# A nanobody against an NTF2-related export protein

The target was an NTF2-related export protein from Percomorphaceae, possibly a single domain of it, and the binder was a 114-residue nanobody. Every structure and binding outcome described here was computed, not measured.

Target sequence: MACEKEIWQKIGEGFVQEYYNQFDNTNRMGLGNLYSPDACLTWEGSPFQGREAITGKLVNLPFKRIKHIITEQDFQPTVDSCILIMVFGQLQVDDDPPMAFHQVFMLKSQNCAWACTNDVFRLGIHNIPV

Starting nanobody: QVQLVESGGGLVQAEGSLRLSCLVSGDISSLFFMGWYRQAPGKQREFVARIIRSGSTDYADSVRGRFTISKDNSKKTLYLQMGSLQPEDTAVYYCRLLSDGNYWGQGTQVTVSS

The two are predicted to dock like this:
Amino acid sequence: MACEKEIWQKIGEGFVQEYYNQFDNTNRMGLGNLYSPDACLTWEGSPFQGREAITGKLVNLPFKRIKHIITEQDFQPTVDSCILIMVFGQLQVDDDPPMAFHQVFMLKSQNCAWACTNDVFRLGIHNIPV
Amino acid sequence: QVQLVESGGGLVQAEGSLRLSCLVSGDISSLFFMGWYRQAPGKQREFVARIIRSGSTDYADSVRGRFTISKDNSKKTLYLQMGSLQPEDTAVYYCRLLSDGNYWGQGTQVTVSS
Repeated sequence: MACEKEIWQKIGEGFVQEYYNQFDNTNRMGLGNLYSPDACLTWEGSPFQGREAITGKLVNLPFKRIKHIITEQDFQPTVDSCILIMVFGQLQVDDDPPMAFHQVFMLKSQNCAWACTNDVFRLGIHNIPV
Repeated sequence: QVQLVESGGGLVQAEGSLRLSCLVSGDISSLFFMGWYRQAPGKQREFVARIIRSGSTDYADSVRGRFTISKDNSKKTLYLQMGSLQPEDTAVYYCRLLSDGNYWGQGTQVTVSS
């Protein structure tokens, strides 16, 4: 069989595109619809449990503009039929210089639609010699 | 709810050094980043340096290598160590904290004489 894009990769790519488009280009009110009701977000080490808490956090982020620029993304099917997503890139808040970020999503199919059940967000690495 | 108090500004000779402090009061559990900005007379406020929760730092090109941002979590204090100061560094310096809100201090004047 010829190599073709796996279904979990197509679903994951569509989720990432919609997530950051809504994040960057709207008032973020619609982001809640991308999360399951019992989802968990960890934002820079702080947990937010459930769709309402997550939406509140994201809507109330106190910047005027943000842009996410995706450098790399990876997709894995899990043994329990979820999709694990790793995103690495840069974000720019207002007129500040860009900074690195990493974000992990877990997607699960619910009611004939894919929703995020877990979201982990971190800003980049400090200046440790490599 | 969050308040920022800058200190350490003043008059200093070119090539001199100065350390700014920013005392943070209030809850910073939701910290996105802290930073220093400056505004020279007749110019727009510009980014100088920032530090994120993990300790990673970033600098404007004009100050890289001369300025060092740091924080002391136990004292809730942000620092800017400024070295090799030049007259073009003259500005009002502002502390900023981005967390559950966008908080700014009132600023501290730094004047570098030749």

Numbering runs sequentially along each chain, without an antibody scheme.

In the starting model, CDR1 supplied aromatic packing: F32 lay against target W43, F63 and L123, and F33 against target M99, while the S29 backbone hydrogen-bonded to target S46. From the framework, Y37 hydrogen-bonded to target D96 and F47 rested on target P97.

In CDR2, R50 engaged the target's P97–M99 segment and I52 met target L123. Binder R53, S56 and T57 hydrogen-bonded to target E44, I125 and N127, respectively. In CDR3, R96 formed salt bridges with target D94 and D96, and L98 lay against target P62.

Each mutant was compared with the parent sequence, meaning the best design up to that point.

## 1. R50H

With R50H, the model suggested, the binder may well bind the target less avidly. The CDR2 arginine had hydrogen-bonded to the backbone of target P97 and P98 and lain against M99. The mutant could not be placed reliably on the target. Proline offers only a carbonyl oxygen for hydrogen bonding, and histidine was probably too short to serve these acceptors as arginine did. R50 was kept.

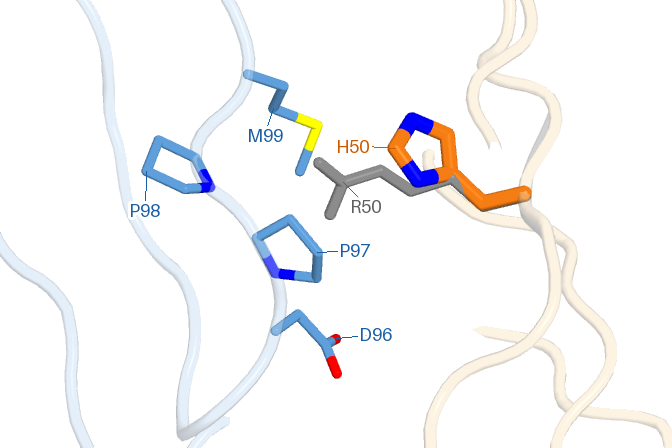
R50H laid onto the parent's pose near target D96, P97, P98 and M99, with the old side chain gray, the new one orange and target residues blue. In every panel, a dashed line is a polar contact in that particular model; a bond that most other predictions lack is treated as absent in the text.

## 2. G55P

The computed outcome for G55P against the parent sequence was flat for binding. This CDR2 glycine had no consistent target contact, whereas proline settled against target H126 and I128. Binder S30 gained a hydrogen bond to target K57. Binder R53 exchanged its hydrogen bond to the target E44 backbone for a salt bridge with that residue, but also approached the positive target R122. Gains and costs may have cancelled, and the replacement was not retained.

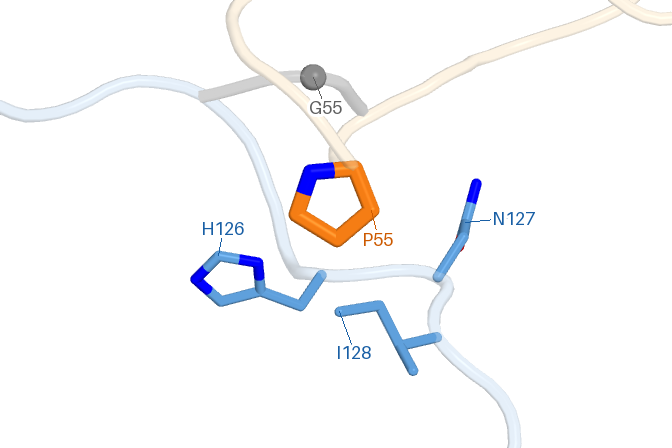
G55P beside target H126, N127 and I128.

## 3. N102D

The N102D mutant showed improved predicted binding. The CDR3 asparagine had only grazed target P62, and the aspartate sat near target D94. Like charges normally repel, so the contacts did not explain the gain. This mutant became the parent sequence.

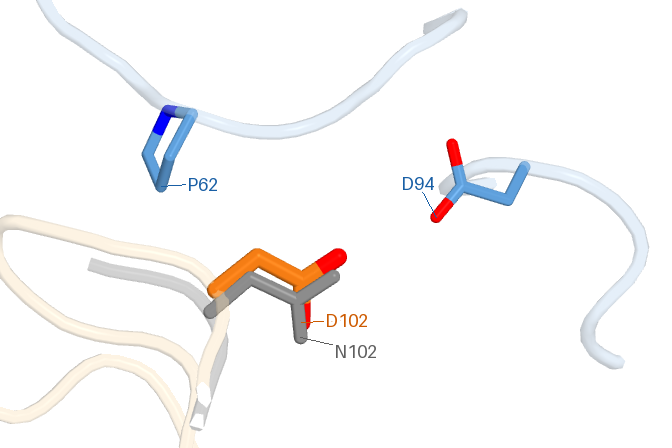
N102D with target P62 and D94.

## 4. D102I

The modelled interaction of the D102I mutant lost much of the parent's strength. Isoleucine removed the negative charge near target D94, yet no dependable complex emerged. A branched hydrocarbon may have been a poor substitute for a small polar group at this CDR3 site, and D102 stayed.

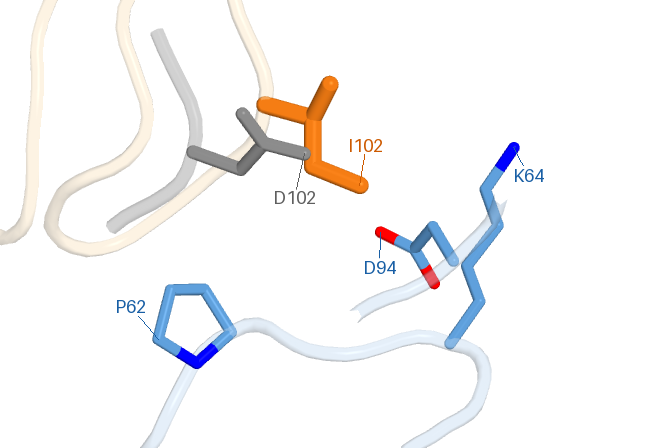
D102I near target P62, K64 and D94.

## 5. T57Q

In this model, T57Q appeared to leave the binder no better or worse at binding. In the current parent, the CDR2 threonine only brushed target N127, and glutamine did the same. Its longer amide side chain found no firm partner, and T57 was kept.

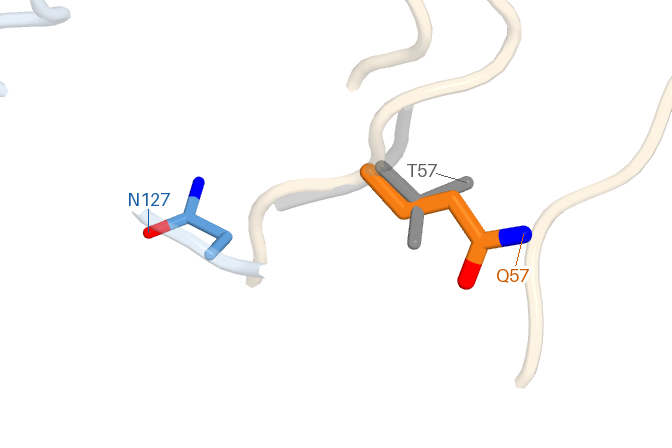
T57Q beside target N127.

## 6. D102L

With D102L, the binder was predicted to bind far less avidly. Leucine resembles aspartate in shape but lacks its charge and hydrogen-bonding groups, and placing it at this site near target D94 left the binding arrangement uncertain. Polarity therefore seemed to matter more than outline, and the replacement was dropped.

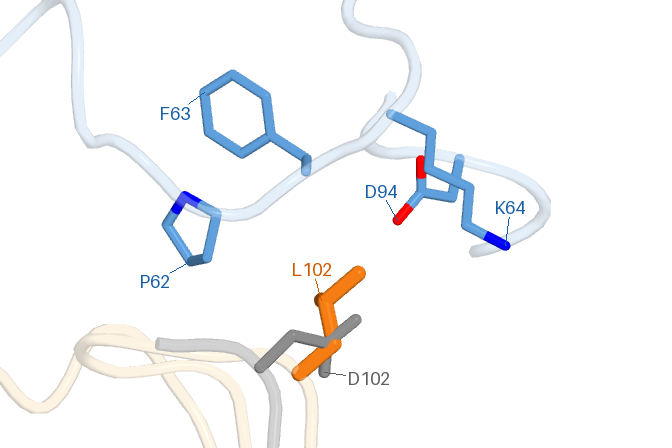
D102L with target P62, F63, K64 and D94.

## 7. D102G

Computed against the parent sequence, D102G was strongly negative for binding. Removing the CDR3 side chain near target D94 gave no trustworthy pose. Since glycine adds no bulk, crowding alone was unlikely to account for the losses at this position. The aspartate apparently contributed something of its own, and it remained.

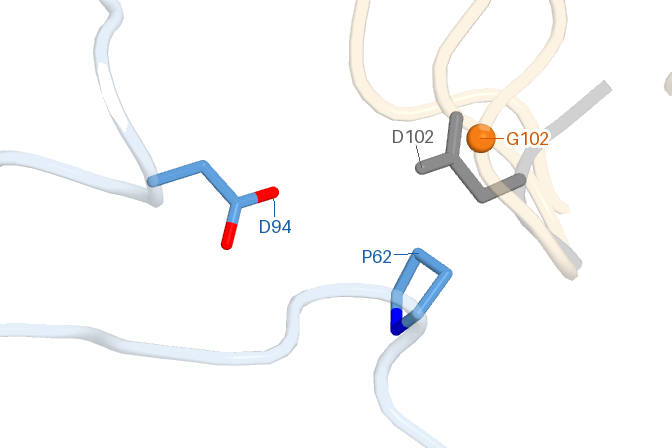
D102G with target P62 and D94.

## 8. D102M

The D102M mutant showed greatly reduced predicted binding and was discarded. Flexible methionine, in place of the charge near target D94, again gave no well-defined complex. Only aspartate and asparagine had supported one, suggesting that a short polar side chain helped organize CDR3, although no target contact demonstrated this.

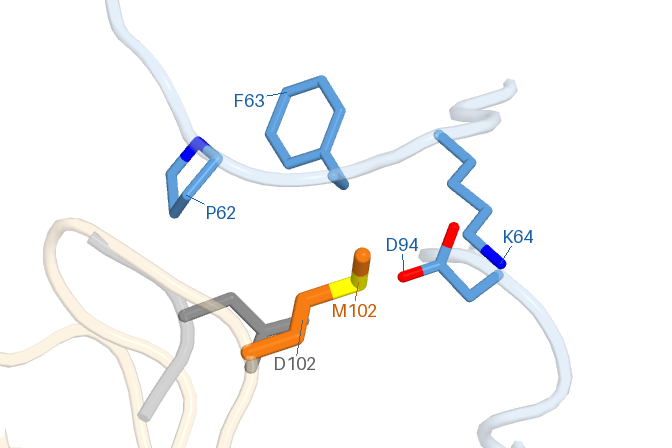
D102M near target P62, F63, K64 and D94.

## 9. R96Y

The interaction computed for R96Y was far weaker than the parent's. The binder's CDR3 arginine had formed salt bridges with D94 and D96 in an acidic target loop, and with tyrosine the model found no convincing placement. A hydroxyl can donate a hydrogen bond but cannot balance neighboring carboxylates, which probably explained the loss. The arginine was retained.

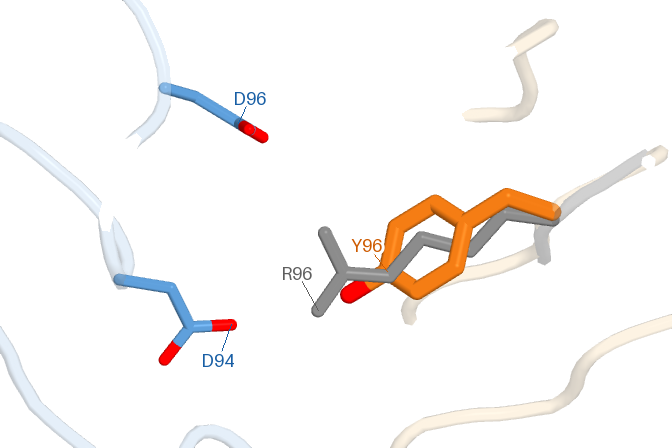
Binder R96Y laid onto the parent's pose beside target D94 and D96.

## 10. R96H

In this model, R96H appeared to leave the binder much worse at binding. The salt bridges to target D94 and D96 gave way to an uncertain pose. Histidine is shorter than arginine and mostly uncharged at neutral pH, so, like tyrosine, it presumably failed to deliver a positive charge to the loop. The parent sequence stood.

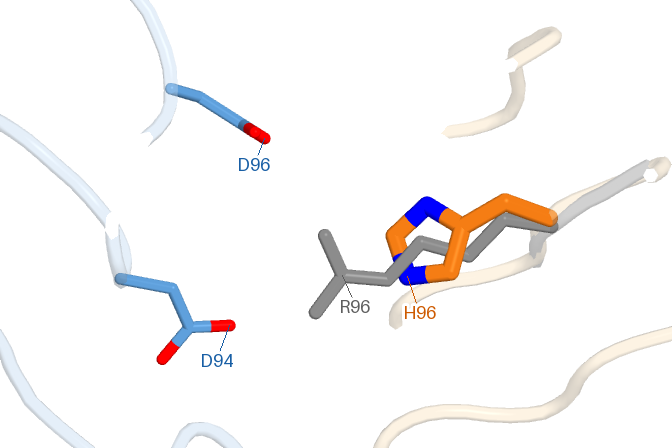
Binder R96H superposed on the parent's pose, with target D94 and D96.

## 11. R50E

With R50E, the binder was expected to bind far less avidly. The CDR2 contacts with target P97, P98 and M99 were replaced by no reliable arrangement. Glutamate cannot donate hydrogen bonds to backbone carbonyls, and its charge may also have been unwelcome next to the acidic target loop. R50 stayed.

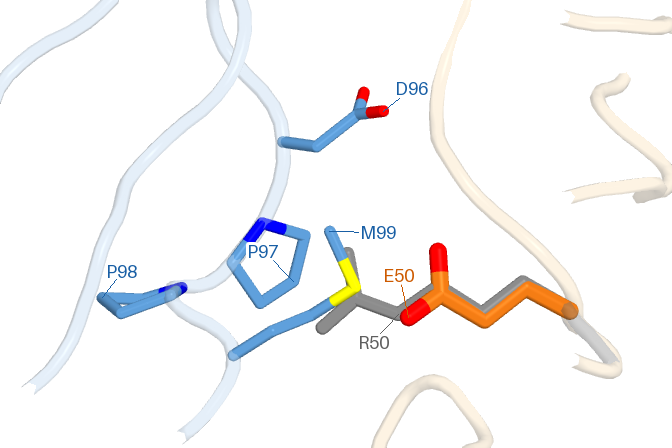
R50E laid onto the parent's pose near target D96, P97, P98 and M99.

## 12. D100N

The computed effect of D100N on binding was essentially neutral. The CDR3 aspartate had lightly touched target N60 and P62, while asparagine brushed only P62. Binder R53 also lost its hydrogen bond to the target E44 backbone. Neither that bond nor the charge at binder position 100 seemed decisive, and the replacement was not carried forward.

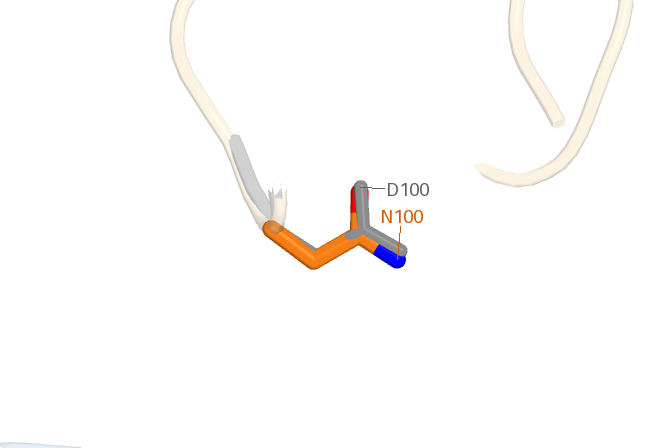
D100N, with no target residue close enough to be drawn.

## 13. S56G

The S56G mutant showed greatly improved predicted binding. The CDR2 serine had rested against target I125. Glycine made only glancing contact with target I125, N127 and I128, but binder I52 now packed against I125. Removing the serine side chain may have allowed this better match of hydrocarbon surfaces, perhaps helped by glycine's backbone freedom. The mutant became the parent sequence.

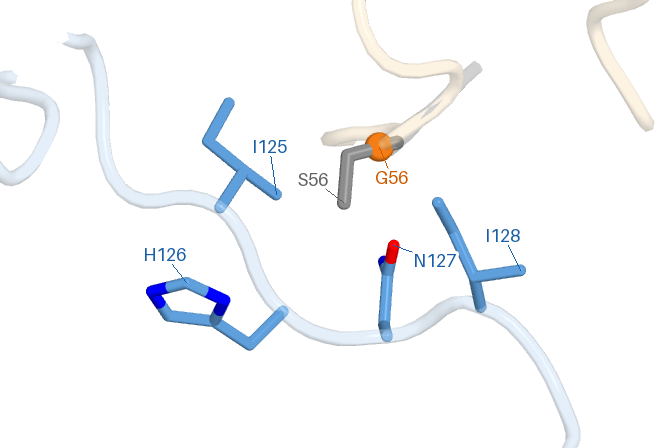
S56G beside target I125, H126, N127 and I128.

## 14. S54P

The modelled interaction of the S54P mutant fell far below the parent's in strength. The CDR2 serine had skimmed target E44, R122, I125 and I128, whereas proline held no consistent contact. Binder R53 lost hydrogen bonds to target S46 and the E44 backbone. It gained a salt bridge with E44 and a hydrogen bond to the target L123 backbone, while nearing the like-charged target R122. Binder F33 also lost its packing against target V93. Proline's rigid backbone probably reshaped the loop and shifted the fit, and S54 was kept.

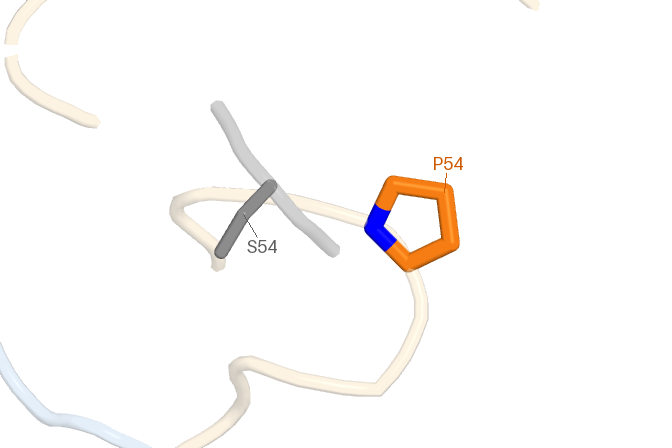
S54P, with the old binder laid onto the new pose and no target residue close enough to be drawn.

## 15. S30G

In this model, S30G appeared to leave binding about where it was. The CDR1 serine had only just reached target K57. Glycine hydrogen-bonded to it through the backbone, and binder R53 gained packing against target E44. These additions may have been too exposed to contribute much, and the parent sequence was unchanged.

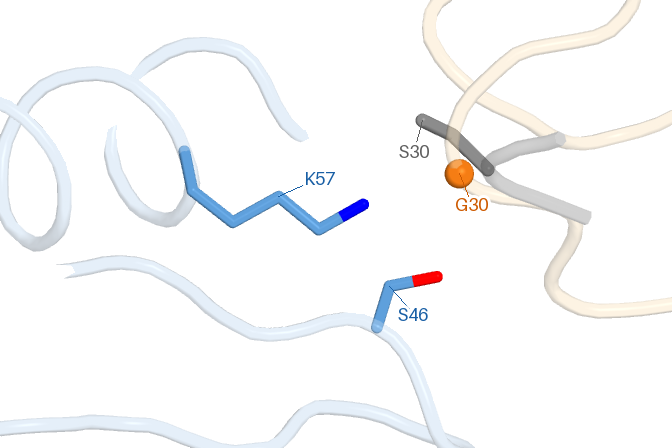
S30G with target S46 and K57.

## 16. R50G

With R50G, predicted binding was far less avid. Glycine removed the CDR2 side chain that had reached the target P97 and P98 backbone and covered M99, and no credible pose remained. Together with the histidine and glutamate mutants, this suggested a need for arginine's combination of length and hydrogen-bond donors. The replacement was rejected.

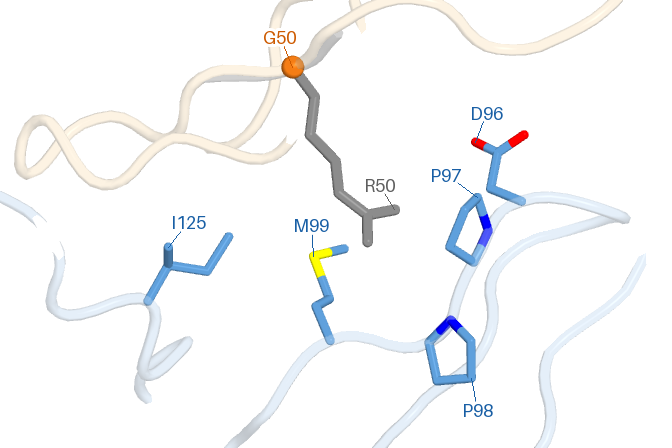
R50G laid onto the parent's pose near target D96, P97, P98, M99 and I125.

## 17. L31A

Computed against the parent sequence, L31A was positive for binding. Neither leucine nor alanine at this CDR1 position made lasting contact with the target, but the neighboring binder F32 gained packing against target E44. The benefit was probably indirect, with the smaller side chain letting the loop seat its aromatic ring better. This mutant became the parent sequence.

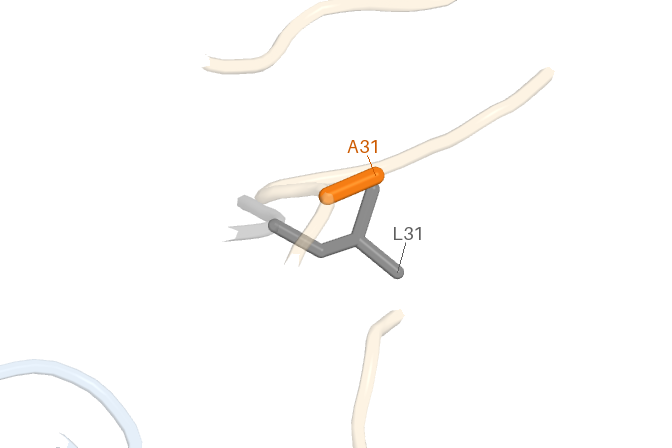
L31A, with no target residue close enough to be drawn.

## 18. S54A

The S54A mutant showed roughly unchanged predicted binding and was not adopted. The CDR2 serine had grazed target E44, R122 and I125, and alanine grazed E44, R122 and I128. The hydroxyl thus seemed dispensable, supporting the inference that proline's cost here had come from its constrained ring.

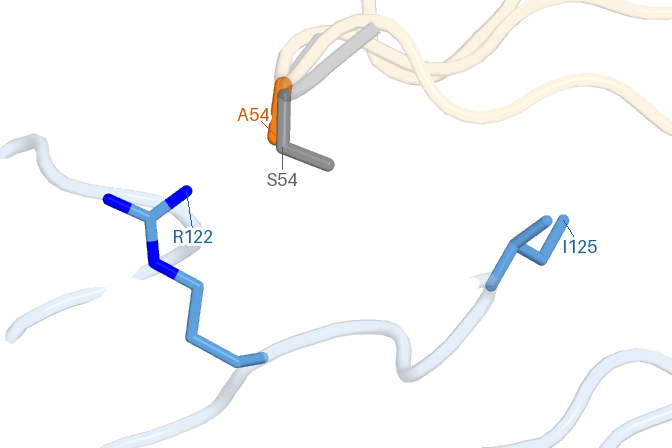
S54A with target R122 and I125.

## What the target wanted from a binder

The best design carried N102D, S56G and L31A. It was predicted to bind far better than the starting nanobody, with a confidently modelled interface.

Final nanobody: QVQLVESGGGLVQAEGSLRLSCLVSGDISSAFFMGWYRQAPGKQREFVARIIRSGGTDYADSVRGRFTISKDNSKKTLYLQMGSLQPEDTAVYYCRLLSDGDYWGQGTQVTVSS

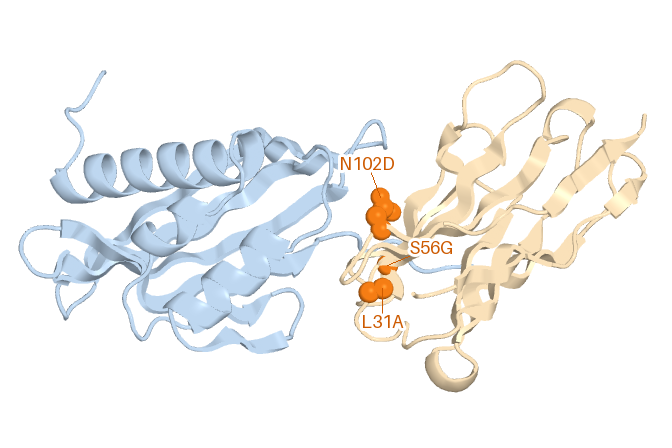
The final complex, with the target pale blue, the binder pale orange and the side chains that differ from the start as orange spheres.

The predictions favored arginine at binder position 50, reaching the target P97 and P98 backbone, and at binder position 96, pairing with target D94 and D96. They also favored a short polar residue at binder position 102, with aspartate ahead of asparagine despite the nearby target D94.

Aromatic and aliphatic side chains supplied the packing, though these were never replaced themselves. Binder F32 met target W43, E44, F63, F121 and L123, and F33 met V93 and M99. Binder I52 covered target L123 and I125, L98 lay on target P62 and F63, and framework Y37 and F47 held target D96 and P97. Glycine at binder position 56 and alanine at 31 were preferred, apparently because they let I52 and F32 pack more fully.

The replacements tried at binder positions 30, 55, 57 and 100 made little predicted difference, even where they added contacts. The models argued against giving up either R50 or R96, against glycine or hydrophobic residues at 102, and against proline at 54, where serine and alanine served about equally well.